User: How does a nanobody grip a site where helix, loop and strand present a mix of greasy side chains, charges and backbone groups? My target is an ABM domain-containing protein from Alphaproteobacteria.

Target: MIGRMWTTRVDEARAAEYEAFAREISLPMFRQQPGFLGVAMMRRGEDCVVLTLWQDAGSVADLAGSDSYTRTVSAILAAGFLQGEQTLERYDVHLLADLPT

Starting nanobody: EVQLVESGGGLVQPGGSLRLSCTTSTSLSSFFTVGWYRQAPGKQRELVASITNKGLTLYADSMKGRFTISRDNARNTVFLEMNNLTTEDTAVYYCNAYLNLGGTRLKEYWGQGTQVTVSS

Modelled complex:
Amino acid sequence: MIGRMWTTRVDEARAAEYEAFAREISLPMFRQQPGFLGVAMMRRGEDCVVLTLWQDAGSVADLAGSDSYTRTVSAILAAGFLQGEQTLERYDVHLLADLPT
Amino acid sequence: EVQLVESGGGLVQPGGSLRLSCTTSTSLSSFFTVGWYRQAPGKQRELVASITNKGLTLYADSMKGRFTISRDNARNTVFLEMNNLTTEDTAVYYCNAYLNLGGTRLKEYWGQGTQVTVSS
């Protein structure tokens, strides 16, 4: 199981647009990907984290190679509410517990 | 450092055409996206078009059918072909790009802008 952590900052005055994009565009895109297990989308002021969980490294590679992911990233960058750098980190998940199925 | 150099702006009559160029100081293939934004006086900066390193394009709804974005990796240049221009297209046009740093970071860069004026 792979944890995939995407981070950015957001223009706080436009955070509602960011949250709407996450709900209406990003989430459906993730749900369509083979090996997708779940997501937590989190904010603290301007700081944003999208943590996705994936069955294996192959599923993460398939996501990165997909046109739907590339279009989604292109669209969120073009929306103009992101600030600073966007970063992407991968983790091996050694424990996931006590979540609804 | 990374620089984006716009060219091709100027004065054109309504119904006319222009081609804007954005030349990158590093290999164009290193950018996740390169695109164009515009800002008219008293308005917010808005997307015109962008293109990904895979050639996937995105256009603002109001620009569809009139504007075409393309890339030439050999020349490190992204082009914006603008046709059937109107006075509403008068703005400063900015090149924008996201550099992909090692597959783990995207860093945003802006050009200085080029003026497009549509006037009779």

Model: All binding effects here come from predicted structures, not experiments. Numbering runs sequentially along each chain rather than by an antibody scheme.

Initially, the binder's F32, T52, K54, L56 and Y98 engage the mostly helical target stretch from G65 to L77, while framework Y37 and L47 meet target A78. CDR3 residues 104 to 107 run alongside target E85 to L88.

User: What does F to Y at position 32 of the binder do?

Model: The mutant ranks higher and becomes the running best. This CDR1 ring keeps target V73 but loses packing against T70 and L77, and binder L56 loses target R71. These losses don't explain the gain.

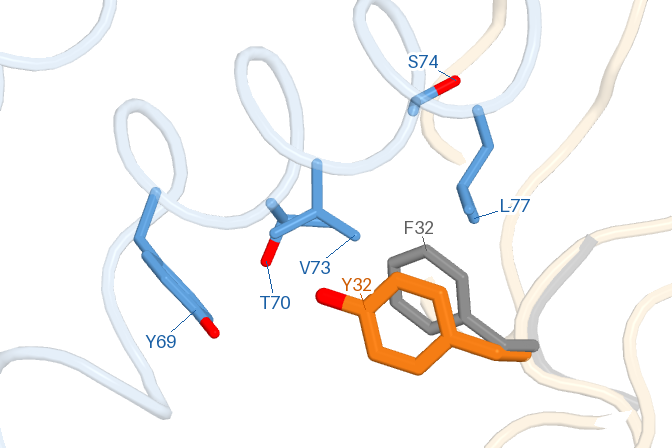
F to Y at position 32, old side chain gray and new orange, with target Y69, T70, V73, S74 and L77 in blue. Here and below, any dashes link polar atoms that lie close in one sampled model; the text goes by what most predictions agree on, which may be fewer bonds.

User: And T to N at position 33 with L to S at position 106?

Model: That pair ranks far lower. Binder T33 rests against target S74, and binder L106 against target L77, but the mutant has no reliable placement. Neither mutation can be blamed individually.

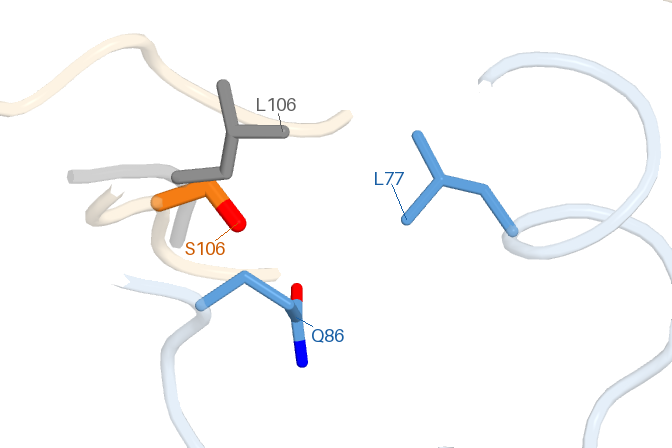
L to S at position 106, overlaid on the earlier pose, with target L77 and Q86.

User: What about T to N at position 52?

Model: It ranks lower. This CDR2 residue trades packing against target T70 for a hydrogen bond to S74. Binder K54 loses its bond to T70, and binder L56 exchanges target D67 for R71. Threonine's branched shape may seat the loop better.

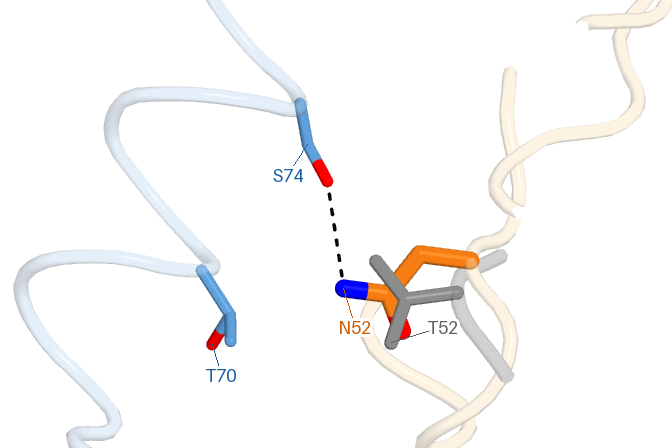
T to N at position 52, with target T70 and S74.

User: How does L to M at position 106 fare?

Model: It ranks below the running best. The backbone hydrogen bond to target Q86 survives, but contact with L77 goes. Flexible methionine apparently fits this spot less well than leucine.

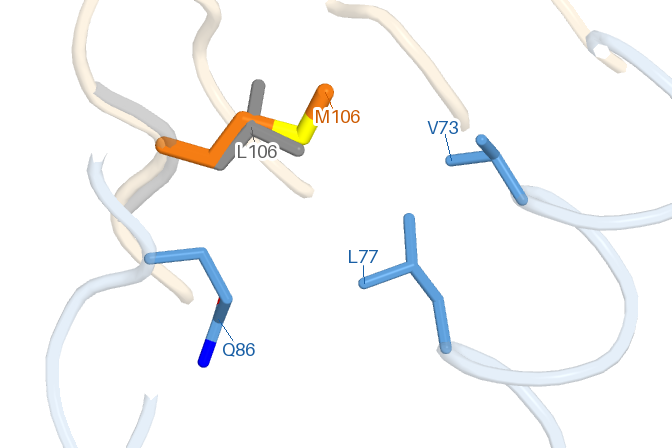
L to M at position 106, with target V73, L77 and Q86.

User: And L to I at position 101 with E to K at position 108?

Model: Together they rank higher, and both carry forward. In CDR3, position 101 has no consistent target contact before or after, while K108 newly grazes target L82. The charge reversal might suit a site bearing E85, but neither mutation is isolated.

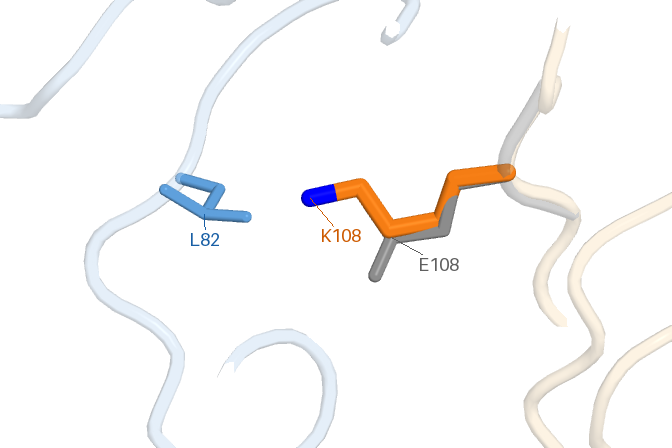
E to K at position 108, with target L82.

User: What happens with Y to I at position 32?

Model: This mutant ranks much lower. Tyrosine sits against target V73, whereas isoleucine only brushes V73 and L77. Although binder L106 gains packing with target Q86, an aromatic ring's reach seems to matter more.

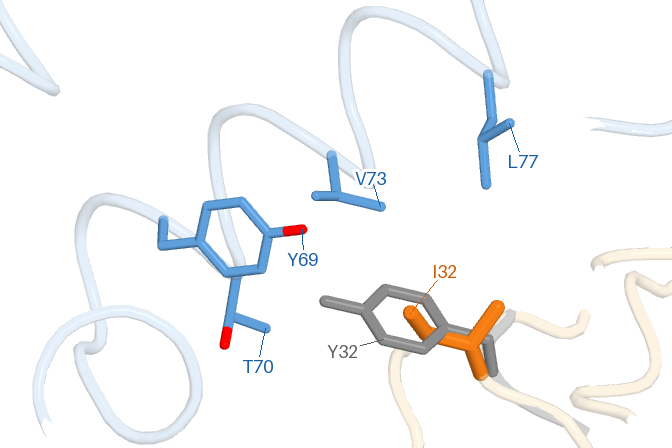
Y to I at position 32, with target Y69, T70, V73 and L77.

User: And T to N at position 52, on the current running best?

Model: Again it ranks lower. Asparagine only skims target T70 and S74, binder K54 loses its bond to T70, and binder L56 loses target D67. New contacts from binder Y32, Y98 and K108 apparently don't compensate.

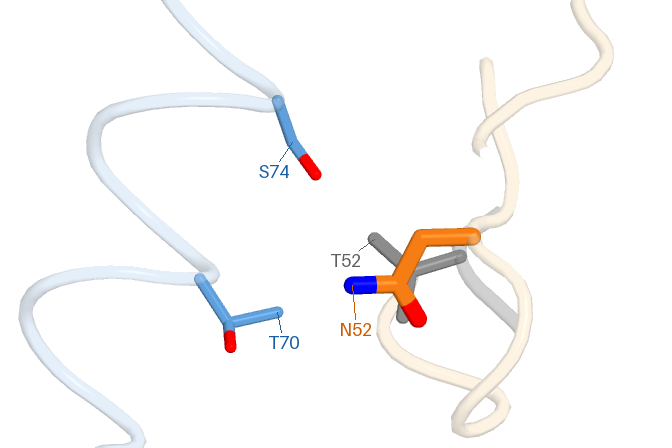
T to N at position 52, with target T70 and S74.

User: What about Y to E at position 98?

Model: It ranks far lower. This CDR3 tyrosine covers target L77, and with glutamate the binding arrangement becomes uncertain. A charge probably suits that greasy surface poorly.

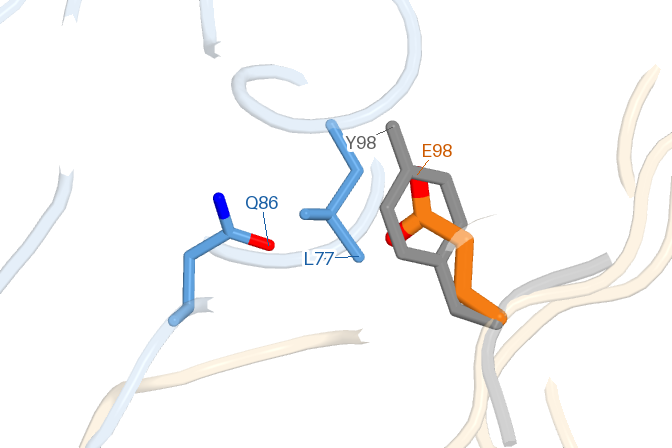
Y to E at position 98, overlaid on the earlier pose, with target L77 and Q86.

User: And Y to T at position 98?

Model: Threonine also ranks far lower, with no dependable pose. It is neutral, so the shared problem is probably losing the broad ring against target L77.

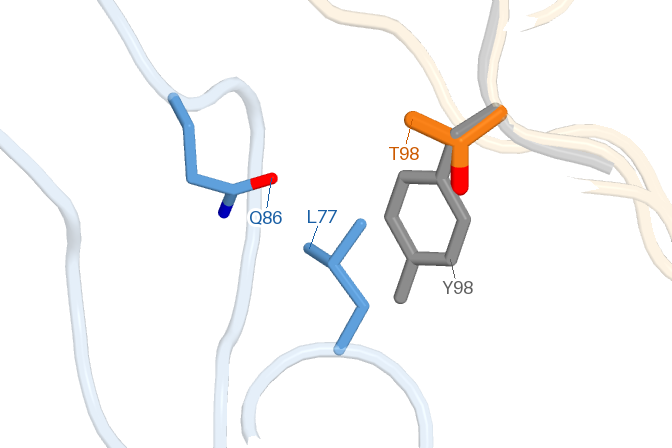
Y to T at position 98, overlaid on the earlier pose, with target L77 and Q86.

User: How about K to N at position 54 with T to Y at position 104?

Model: The combination ranks far lower and cannot be placed reliably. In the running best, K54 hydrogen-bonds to target T70 and the G65 backbone, while binder T104 pairs backbones with target L88. Either mutation could be responsible.

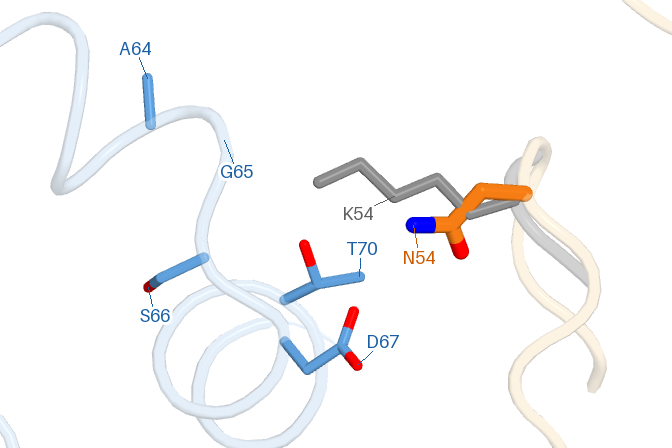
K to N at position 54, with target G65, D67 and T70.

User: What does G to M at position 103 do?

Model: It ranks lower. Either residue only grazes target L88, and binder L58, Y98 and K108 gain contacts, so the interface offers no clear explanation. CDR3 may need glycine's backbone freedom.

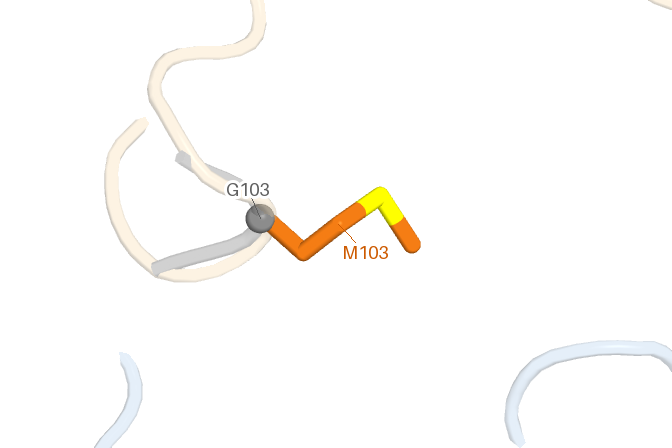
G to M at position 103, with no target residue close enough to draw.

User: And L to R at position 106?

Model: Arginine ranks much lower. It keeps the backbone bond to target Q86 but loses L77, suggesting that this spot prefers a nonpolar side chain. Despite gains at binder Y32 and K108, CDR2 also loses contacts with target G65 and D67.

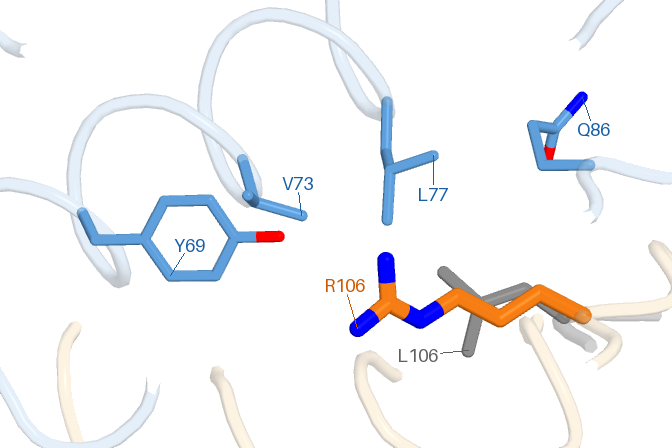
L to R at position 106, with target Y69, V73, L77 and Q86.

User: What about Y to K at position 98?

Model: The mutant ranks far lower, and its placement is unresolved. Lysine's long, flexible chain seems no substitute for a flat ring against target L77.

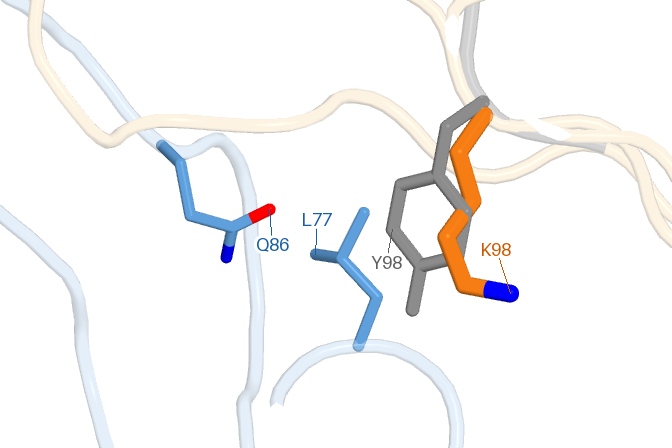
Y to K at position 98, overlaid on the earlier pose, with target L77 and Q86.

User: And N to Y at position 53?

Model: This one ranks higher and becomes the running best. Asparagine has no lasting target contact, while tyrosine lightly meets target A64 and T70. Binder Y32 regains T70, and binder K54 swaps its T70 hydrogen bond for a salt bridge with target D67. The benefit may come from repositioning these neighbours.

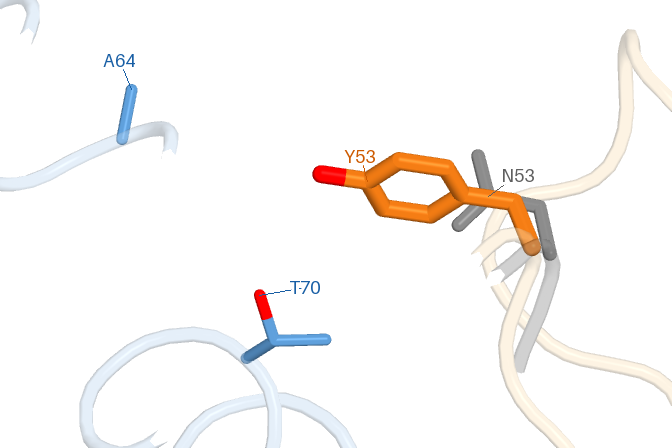
N to Y at position 53, with target A64 and T70.

User: How does L to S at position 58 fare?

Model: It ranks lower. Leucine brushes target S74, A75 and A78, and the smaller serine loses those contacts. Even light nonpolar cover of the helix seems useful.

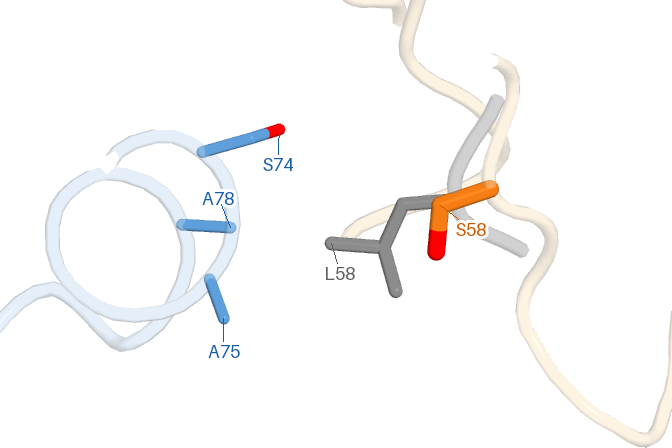
L to S at position 58, with target S74, A75 and A78.

User: And L to M at position 56 with L to R at position 106?

Model: The pair ranks lower. M56 keeps leucine's contacts with target D67, T70 and R71. R106 adds packing and a hydrogen bond with target Q86 but loses L77, and binder R105 loses target T87. The drop is milder than for arginine alone, but the running best has changed too, so methionine can't be credited.

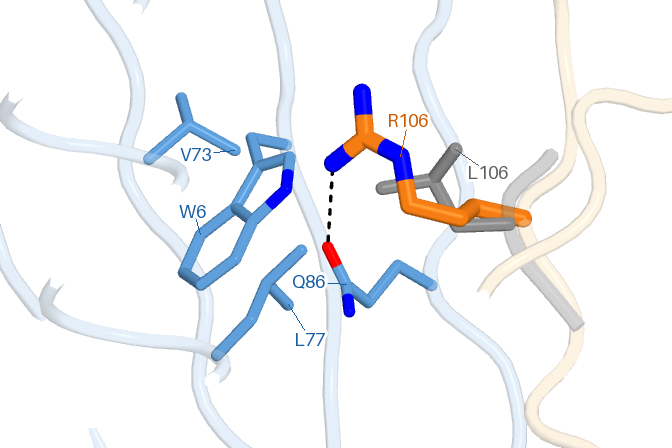
L to R at position 106, with target W6, V73, L77 and Q86.

User: What about T to I at position 57 with K to R at position 108?

Model: The ranking is about level, so the running best stays. Position 57 skims target R71 either way. R108 turns a glancing contact with target L82 into a hydrogen bond to its backbone, with no evident net benefit for the pair.

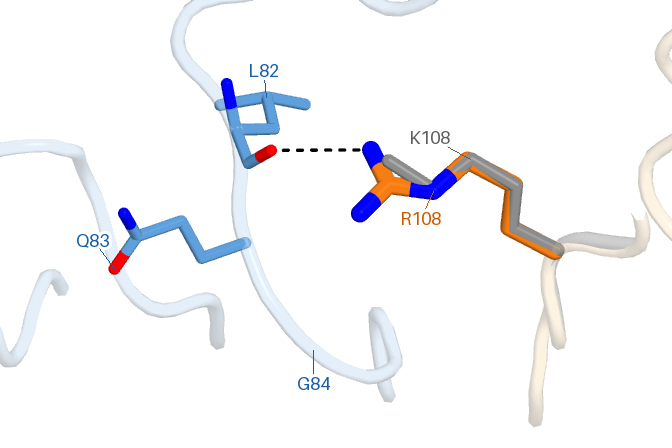
K to R at position 108, with target L82, Q83 and G84.

User: Which design is best overall?

Model: The one carrying Y32, Y53, I101 and K108. It ranks far higher than the start and has a confidently predicted interface.

Final nanobody: EVQLVESGGGLVQPGGSLRLSCTTSTSLSSFYTVGWYRQAPGKQRELVASITYKGLTLYADSMKGRFTISRDNARNTVFLEMNNLTTEDTAVYYCNAYLNIGGTRLKKYWGQGTQVTVSS

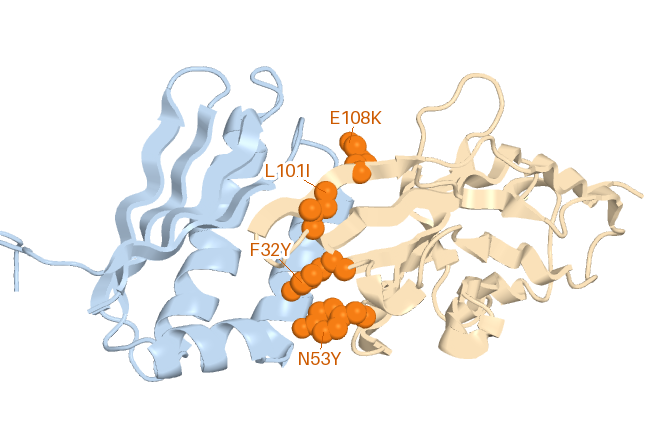
The final complex, target pale blue and binder pale orange, with side chains that differ from the start as orange spheres.

User: What does this target want from a binder?

Model: The predictions favor nonpolar cover for the target helix around V73 and L77, supplied by the binder's aromatic Y32 and Y98 and branched L106. In CDR2, they favor compact T52 and aromatic Y53 near target T70, and hydrophobic L58 further along the helix.

The best model also pairs binder K54 with target D67, lays binder L56 against the helix and holds target A78 with framework Y37 and L47. CDR3 bonds backbone to backbone with target Q86 and L88, while binder R105 forms a salt bridge with target E85. The individual worth of these contacts remains untested.

The predictions argue against removing the rings at binder positions 32 and 98, putting asparagine at 52 or adding bulk at G103. They also disfavor giving up a well-fitted nonpolar contact just to gain a hydrogen bond.